The target is a PqqD family protein from Thermoplasmata. The binding site combines a largely hydrophobic helical surface with a neighbouring strand and a few charged side chains, and the binder is a nanobody of 118 residues.

Target sequence: MKKLNLKLKPIRQIDWIEENGLIRLKVIKFRSRLGQWLCRCFKRPNYFFINLDEIGSFIWKKCNGKNTIEEILQELEEKYGKEMMKERLIIFLQMLEKYGYIRYEE

Starting nanobody: QVQLVETGGGLVQAGGSLRLSCATSGFSFSLNPAGWYRQAPGKERELVASIDFRGRTNYADSVKGRFTISRDNAKNTISLEMNSLKPDDTAVYYCNIRPPFIKSGDNWGQGTQVTVSS

Here is the predicted structure of the unmutated complex.
Amino acid sequence: MKKLNLKLKPIRQIDWIEENGLIRLKVIKFRSRLGQWLCRCFKRPNYFFINLDEIGSFIWKKCNGKNTIEEILQELEEKYGKEMMKERLIIFLQMLEKYGYIRYEE
Amino acid sequence: QVQLVETGGGLVQAGGSLRLSCATSGFSFSLNPAGWYRQAPGKERELVASIDFRGRTNYADSVKGRFTISRDNAKNTISLEMNSLKPDDTAVYYCNIRPPFIKSGDNWGQGTQVTVSS
């Protein structure tokens, strides 16, 4: 697990929707004009959803460029408990950043 | 997207043993909840064994005492050791490993067939 600077401020980079209090990330399959054209030709959506659970939804809402990872972690620990929360948060954020769903600001 | 590859299935006589393995490519999932599921013909997929982020295990009553789920973080795998197999255990077995804080993934592998002859 790579070390992550807890003073970084994650910022959402993709669209989402909220259903029944839970966040669904809207991920674009193809950004090229060829890929978009293929989706239209086969009448298939050019996106899919990733459904976050309650804790994931809470984290996503905080990824607005105004909260540090440390601040988000503190709120998570207060609301949901401390057991391995830091480690799970770091894995989650690293996954989101790897796929371009968030970026960081200092 | 995470790729899941189940191995270790096969044909075995009742009373025998098999060890299933599930490997992932991509991120380390050492703290992720994981489980083994099975689906017999004409039945819905059912949970067989699970292991949570704390390492706590849970088993379906029908397999308790006979099956053991384990996790090998060095190999990024989970395993299901199946002992005292019965014909009723015949099914396709699937593993499922999810990243933290993601609700039910529809990310299933092809599964591995387990057939227990009488």
């Amino acid at each position: 697990m790579k070390k992550l600077n807890l003073k970084l401020k994650p910022i959402r980079q993709i669209d989402w929707i909220e259903e029944n209090g839970l966040i669904r990330l809207k991920v674009i399959k193809f950004r090229s004009r060829l890929g978009q054209w293929l989706c239209r030709c086969f009448k298939r959506p050019n996106y899919f959803f990733i459904n976050l659970d309650e804790i994931g939804s809470f984290i996503w809402k905080k990824c607005n460029g105004k909260n540090t990872i440390e601040e988000i972690l503190q709120e998570l620990e207060e609301k949901y408990g401390k057991e391995m929360m830091k480690e799970r948060l770091i894995i989650f954020l690293q996954m989101l950043e790897k796929y371009g769903y968030i970026r960081y600001e200092e | 997207q995470v790729q899941l590859v189940e191995t270790g299935g096969g044909l075995v006589q009742a009373g025998g043993s098999l060890r299933l393995s599930c490997a992932t490519s991509g991120f380390s999932f050492s703290l992720n909840p994981a489980g083994w599921y099975r689906q017999a013909p004409g039945k819905e997929r059912e949970l067989v064994a699970s292991i949570d982020f704390r390492g706590r295990t849970n088993y379906a009553d029908s397999v308790k005492g006979r099956f053991t789920i384990s996790r090998d973080n060095a190999k990024n795998t989970i395993s299901l050791e199946m002992n005292s197999l019965k014909p009723d255990d015949t099914a396709v077995y699937y593993c499922n490993i999810r990243p933290p804080f993601i609700k039910s993934g529809d990310n299933w592998g092809q599964g591995t067939q387990v057939t227990v002859s009488s």

Residues are numbered sequentially along each chain, not by an antibody scheme. Every structure here is computed, as is every verdict on whether binding rises, falls or holds.

At the outset, the nanobody's CDR3 runs beside target Asn51 and Asp53 and reaches into the helices, while CDR1 and CDR2 rest on the stretch from target Glu83 to Met95. Each design adds mutations to the parent sequence, meaning the best one so far.

The first design is Leu31→Arg + Pro100→Gly + Lys103→Tyr. In the parent, Leu31 lies against target Met84, Glu87 and Ile91, Pro100 against target Arg88 and Ile91, and Lys103 along target Asn51 and Asp53. Predicted binding with these mutations worsens, and no reliable pose emerges. Losing hydrophobic cover over target Ile91 and loosening CDR3 are both plausible causes.

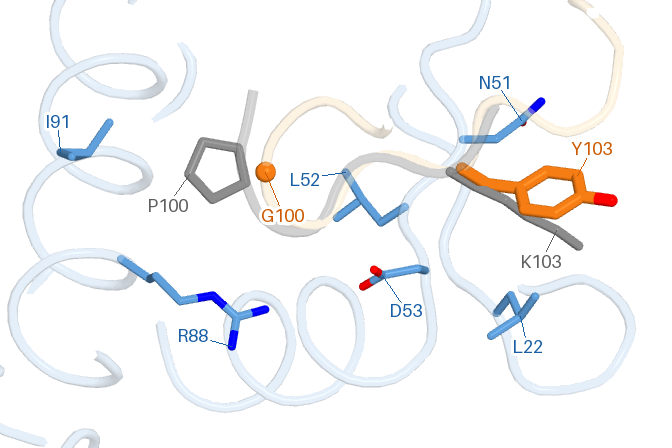
Lys103→Tyr and Pro100→Gly with target Asn51, Asp53, Arg88 and Ile91; old side chains are gray, new ones orange and target residues blue. These views use one predicted model apiece and draw its polar contacts as dashes; the text follows the consensus of the predictions, so the two can differ.

Arg54→Ser + Ile102→Val + Lys103→Arg alters a salt bridge to target Glu83, an isoleucine touching target Ile50, Phe92 and Met95, and the lysine whose backbone pairs with target Asn51. Due to these mutations, the modelled interaction is reinforced, and this becomes the parent. Val102 retains only target Ile50, and the binder's Arg56 takes over the salt bridge. Arg103 keeps the backbone pairing, reaches target Leu22 and hydrogen-bonds to the backbone of target Leu52, which may account for the gain.

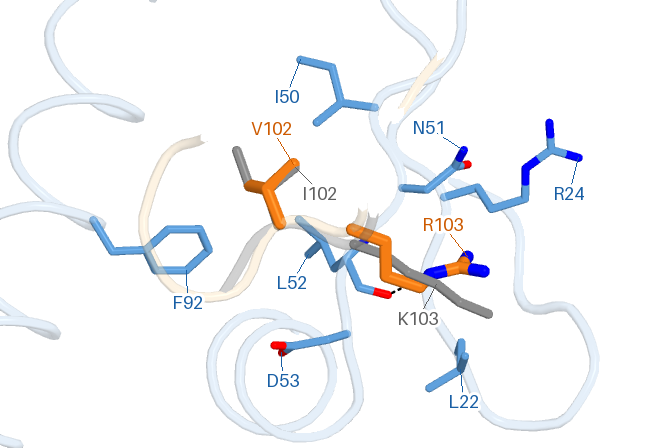
Lys103→Arg and Ile102→Val with target Leu22, Ile50, Asn51, Leu52 and Asp53.

Next is Phe53→Ile + Arg56→Ser + Phe101→Tyr. Phe53 covers target Glu83, Met84 and Arg88, Arg56 pairs with target Glu83, and Phe101 sits in a pocket of target Ile55, Gly56, Ile59, Met85, Arg88 and Phe92. Swapped into the parent sequence, these changes are predicted to impair binding severely. No dependable pose remains, and the damage cannot be assigned to any one mutation.

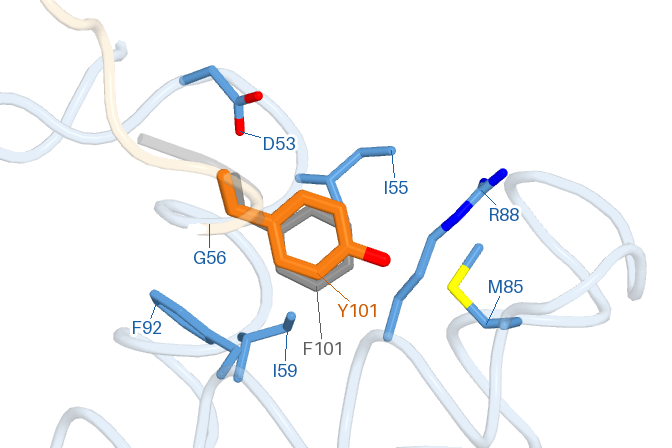
Phe101→Tyr among target Ile55, Gly56, Ile59, Met85, Arg88 and Phe92.

Phe53→Asp + Arg56→Ile + Phe101→Leu revisits the same two rings and salt bridge. Computed binding worsens sharply, again without a trustworthy pose. Leucine may underfill the pocket, and trading a positive charge for a negative one near target Glu83 probably adds repulsion.

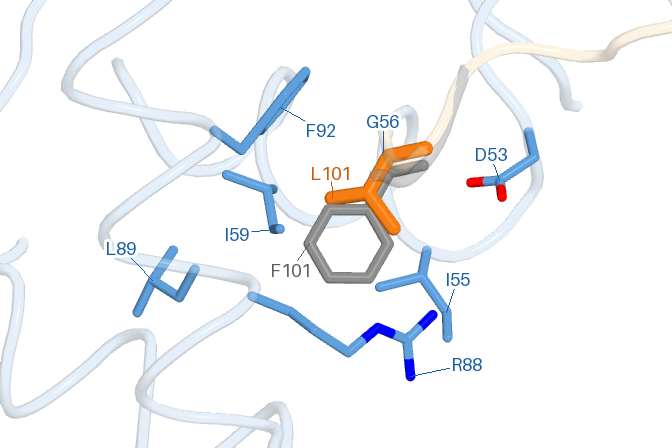
Phe101→Leu among target Ile55, Ile59, Arg88, Leu89 and Phe92.

Ser28→Gly + Gly105→Asp changes two residues with no persistent target contact. The predicted interaction is reinforced, and both mutations are kept. Gly28 still makes no steady contact, Asp105 grazes target Asn51, and the binder's Gln1 now meets target Phe48. These small differences explain little, though altered loop conformations may contribute.

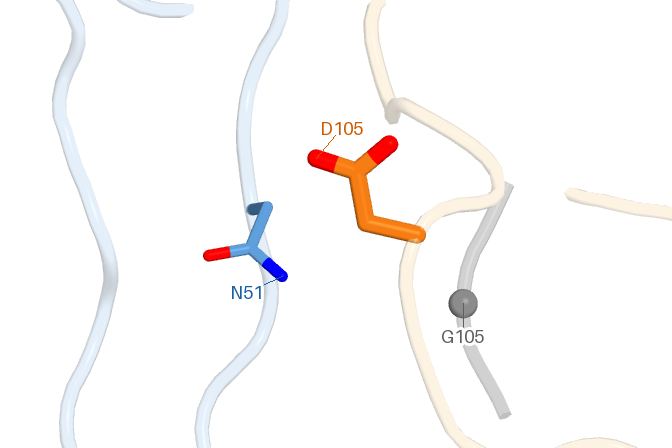
Gly105→Asp beside target Asn51.

In Pro99→Leu + Arg103→Glu, the proline rests on target Met95, while the arginine follows the target strand, close to the like-charged target Arg24. The change greatly impairs modelled binding. Leu99 still touches target Met95 and Glu103 forms a salt bridge with target Arg24, but the contacts with target Leu22 and Leu52 vanish. The pose shifts, costing the binder's Leu31 and Phe53 some packing. An attractive charge pair apparently cannot offset these losses.

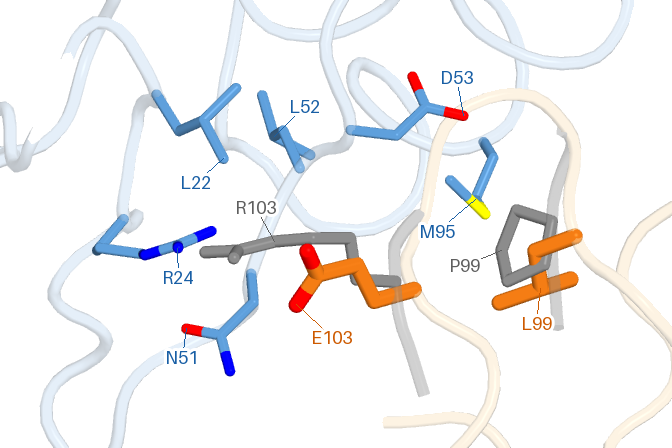
Arg103→Glu and Pro99→Leu with target Leu22, Arg24, Asn51, Leu52 and Met95.

Pro100→Val + Phe101→Tyr replaces the proline on target Arg88 and Ile91 and adds a hydroxyl to the pocket ring. Binding is predicted to worsen. Val100 only brushes the helix, and Tyr101 stays in the pocket but loses target Met85. The nanobody shifts, gaining CDR1 contacts and breaking the salt bridge to target Glu83. The hydroxyl may be awkward in so nonpolar a space, or the loop may need its proline.

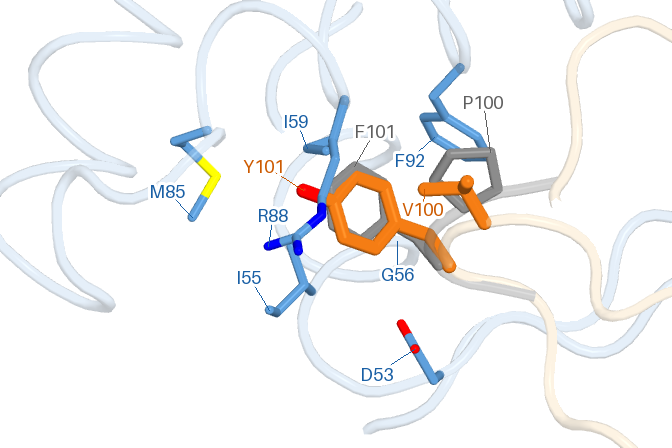
Phe101→Tyr and Pro100→Val with target Ile55, Ile59, Met85, Arg88 and Phe92.

Phe101→Met + Val102→Asp alters the pocket residue and its neighbour, which touches target Ile50. Due to this pair, the computed interaction is badly undermined, with no credible pose. Methionine lacks the ring's flat, rigid shape, and aspartate is probably costly beside a hydrophobic side chain.

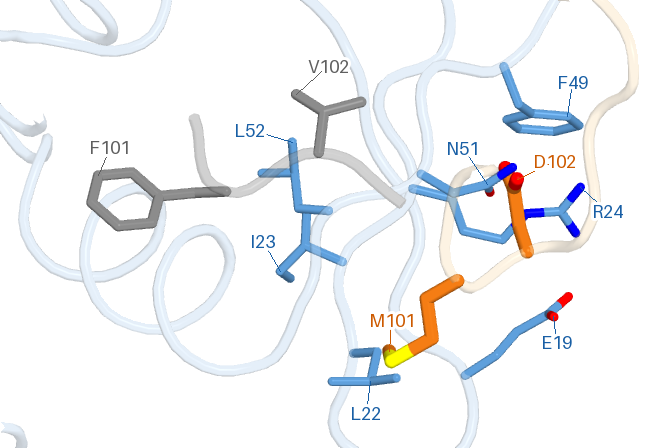
Phe101→Met and Val102→Asp laid onto the parent's pose, with target Leu22, Arg24, Phe49, Asn51 and Leu52.

Phe53→Arg + Val102→Leu exchanges the ring over target Glu83, Met84 and Arg88 and enlarges the residue on target Ile50. In the parent sequence, the change is expected to impair binding. Leu102 keeps its contact, but Arg53 merely skims target Ile91. The pose moves, and the binder's Leu31 packing and Arg56 salt bridge suffer. A positive charge may be a poor replacement for a ring beside target Arg88.

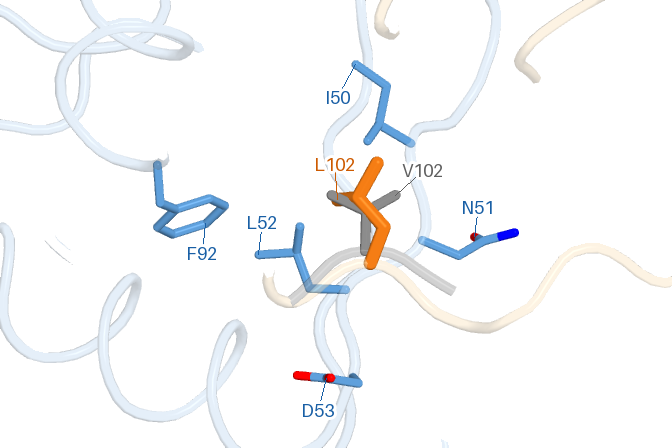
Val102→Leu with target Ile50, Asn51, Leu52 and Phe92.

Pro100→Leu + Asp106→Ser replaces the proline on target Arg88 and Ile91 and an aspartate that hydrogen-bonds to target Asn51. Modelled binding worsens. Leu100 keeps the proline's partners, but Ser106 loses the bond, and the binder's Pro99 and Phe101 slip off target Met95 and Met85 respectively. Proline may help by shaping the loop for its neighbours, although the lost bond could matter too.

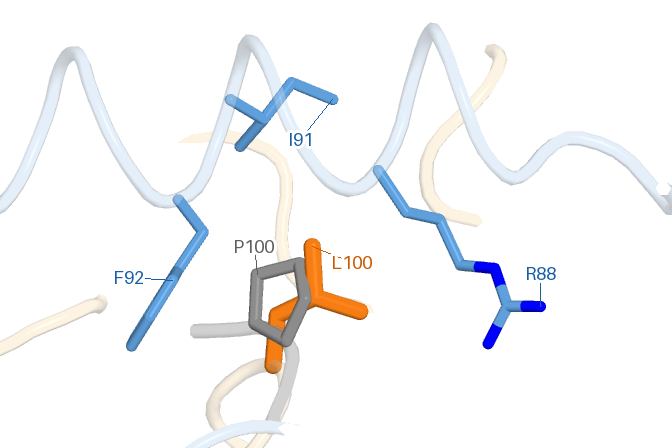
Pro100→Leu with target Arg88, Ile91 and Phe92.

Arg103→Trp + Asp106→Glu changes two residues that hydrogen-bond to target Asn51, the arginine also reaching target Leu22, Leu52 and Asp53. The predicted interaction is strongly undermined. Trp103 holds only target Asn51, Glu106 makes no lasting contact, and the salt bridge to target Glu83 disappears. Bulk seems no substitute for arginine's reach and polar tip.

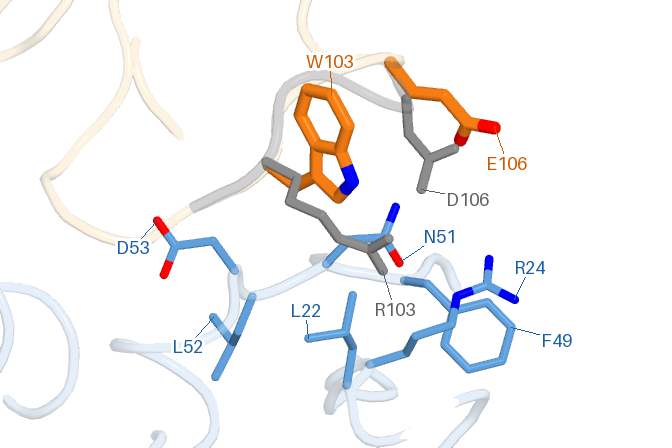
Arg103→Trp and Asp106→Glu with target Leu22, Arg24, Asn51, Leu52 and Asp53.

Ser104→Val affects a CDR3 residue that has no steady partner on the target. Swapped into the parent sequence, it leaves predicted binding about the same and is not kept. Valine finds no partner either, consistent with a position that tolerates the exchange.

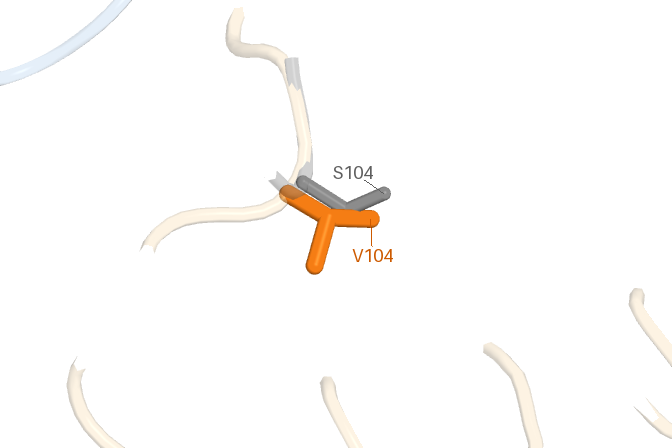
Ser104→Val, with no target residue near enough to be drawn.

Ser30→Arg + Asn32→Phe lies in CDR1, where the serine has no stable contact and the asparagine only grazes target Ile91. Computed binding improves, giving a new parent. Phe32 settles against target Ile91 and Met95, Arg30 lightly touches target Ile91, and the binder's Ser104 now hydrogen-bonds to target Asn51. Covering a hydrophobic patch with a ring is a likely benefit, though the two mutations are not separated.

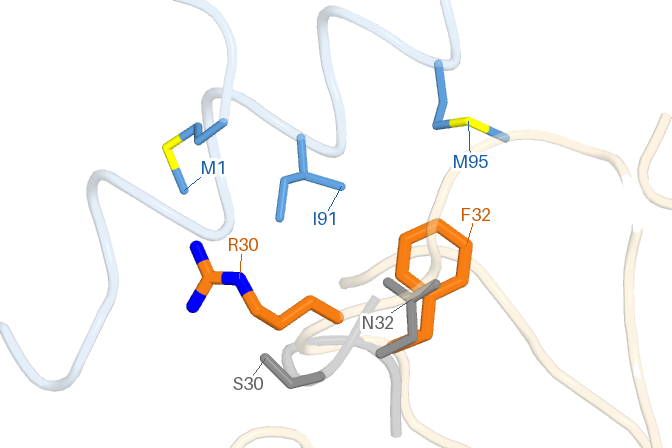
Asn32→Phe and Ser30→Arg with target Ile91 and Met95.

Pro100→Thr + Arg103→Pro removes the proline on target Arg88 and Ile91 and the arginine paired with the target strand. Due to these mutations, the modelled interaction is severely undermined, and no convincing pose is found. Proline has no backbone NH to donate, so at position 103 it probably disrupts the pairing with target Asn51.

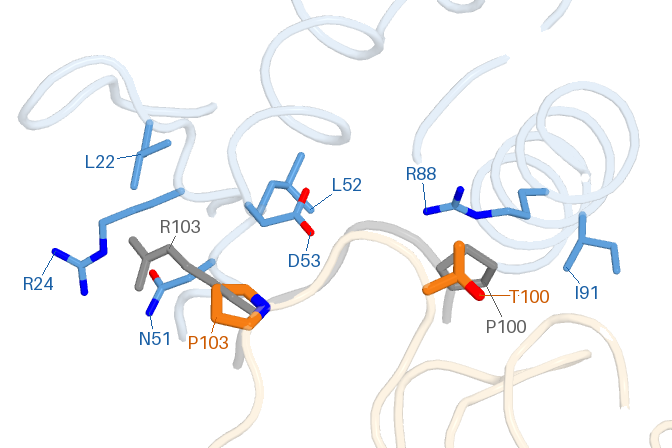
Arg103→Pro and Pro100→Thr with target Asn51, Leu52, Asp53, Arg88 and Ile91.

In Leu31→Phe + Phe32→Ile + Ser54→Leu, the leucine now touches target Glu87, Arg88 and Ile91, the phenylalanine covers target Ile91 and Met95, and the serine brushes target Glu83. The change is predicted to impair binding greatly. Phe31 retains only target Ile91 and Ile32 only target Met95. Leu54 reaches target Met84, but the binder's Phe53 leaves target Glu83. All the new residues are hydrophobic, which suggests that shape matters on this helix.

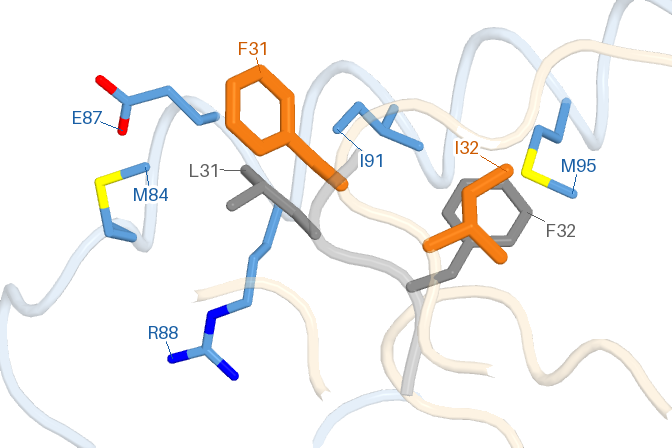
Leu31→Phe and Phe32→Ile with target Glu87, Arg88, Ile91 and Met95.

Leu31→Gln + Arg103→Val replaces that same leucine on the helix and the arginine along the strand. Expected binding worsens steeply. Gln31 hardly reaches target Ile91, and the binder's Phe32 loses target Met95. Val103 keeps the backbone bond to target Asn51 but misses target Leu22 and Leu52. A polar residue on the helix and a short one on the strand probably each give up useful packing.

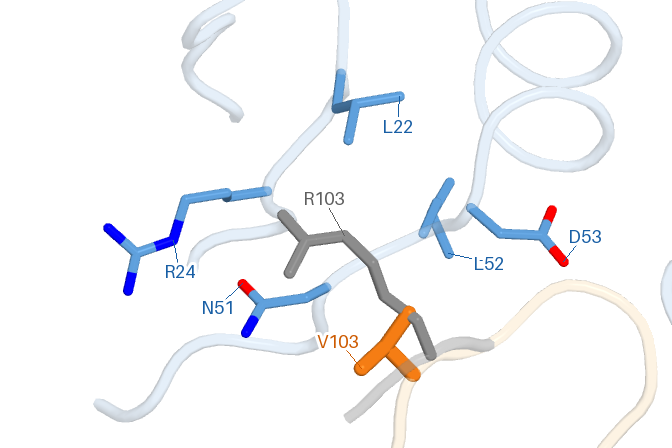
Arg103→Val with target Leu22, Asn51, Leu52 and Asp53.

Ser104→Val returns in the current parent, where the serine has hydrogen bonds to target Asn51, including one between backbones. Due to this mutation, the predicted interaction is reinforced, and it is carried forward. Val104 has no steady contact, and the binder's Arg103 moves back near target Arg24, so the contacts do not explain the gain. The mutation was neutral earlier, which suggests that its effect depends on the surrounding sequence.

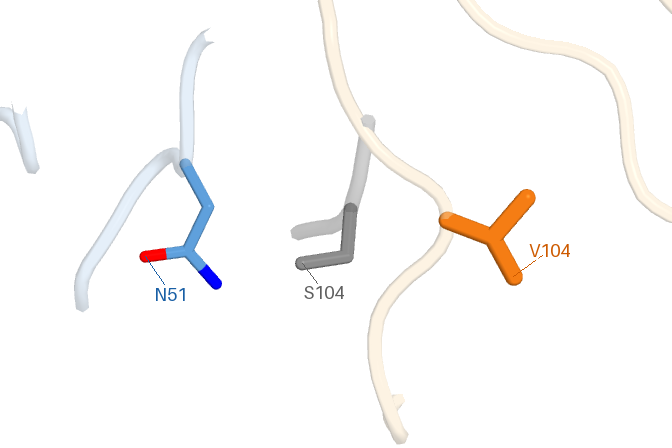
Ser104→Val beside target Asn51.

Phe101→Gln places an amide where the ring fills the helical pocket. Swapped into the parent sequence, it drastically impairs computed binding. Gln101 preserves the backbone bond to target Asp53 but loses target Ile59, Met85 and Arg88, and the binder's Pro100 also leaves target Arg88. As a lone mutation, it gives the clearest evidence that this side chain matters, probably by filling nonpolar space.

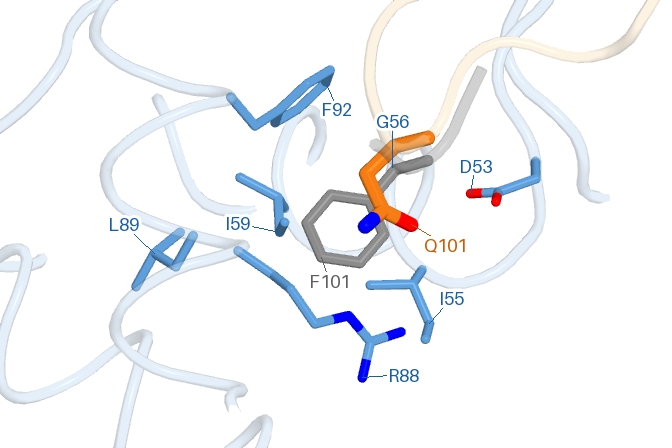
Phe101→Gln among target Asp53, Ile55, Ile59, Arg88 and Phe92.

The best design overall carries Ser28→Gly + Ser30→Arg + Asn32→Phe + Arg54→Ser + Ile102→Val + Lys103→Arg + Ser104→Val + Gly105→Asp. It is predicted to bind far better than the starting nanobody, with a confidently modelled interface.

Its sequence: QVQLVETGGGLVQAGGSLRLSCATSGFGFRLFPAGWYRQAPGKERELVASIDFSGRTNYADSVKGRFTISRDNAKNTISLEMNSLKPDDTAVYYCNIRPPFVRVDDNWGQGTQVTVSS

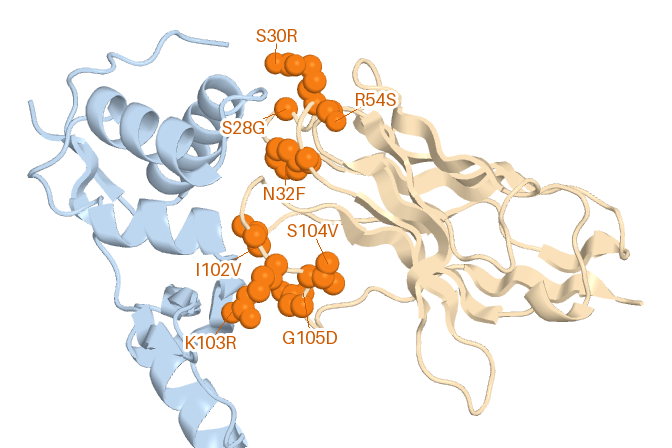
The final complex, with the target pale blue, the binder pale orange and side chains that differ from the start as orange spheres.

For this target, the predictions favor phenylalanine at binder position 101, filling the pocket around target Ile59, Met85 and Phe92 while its backbone bonds to target Asp53. They favor prolines at 99 and 100 against the helix, a small hydrophobic residue at 102 on target Ile50, and arginine at 103, pairing with target Asn51 and reaching target Leu22 and Leu52. Valine suits position 104 once CDR1 carries Arg30 and Phe32.

Outside CDR3, the preferred binder has Leu31 on target Ile91, Phe27 and Phe32 on target Met95, Phe53 over target Met84 and Arg88, and Arg56 opposite target Glu83. Much of this rests on grouped mutations, so individual preferences are tentative. The predictions argue against a polar residue in the pocket, against replacing the CDR3 prolines or Arg103, and against giving up the close fit of Leu31 and Phe53. An extra salt bridge or hydrogen bond does not by itself signal stronger predicted binding.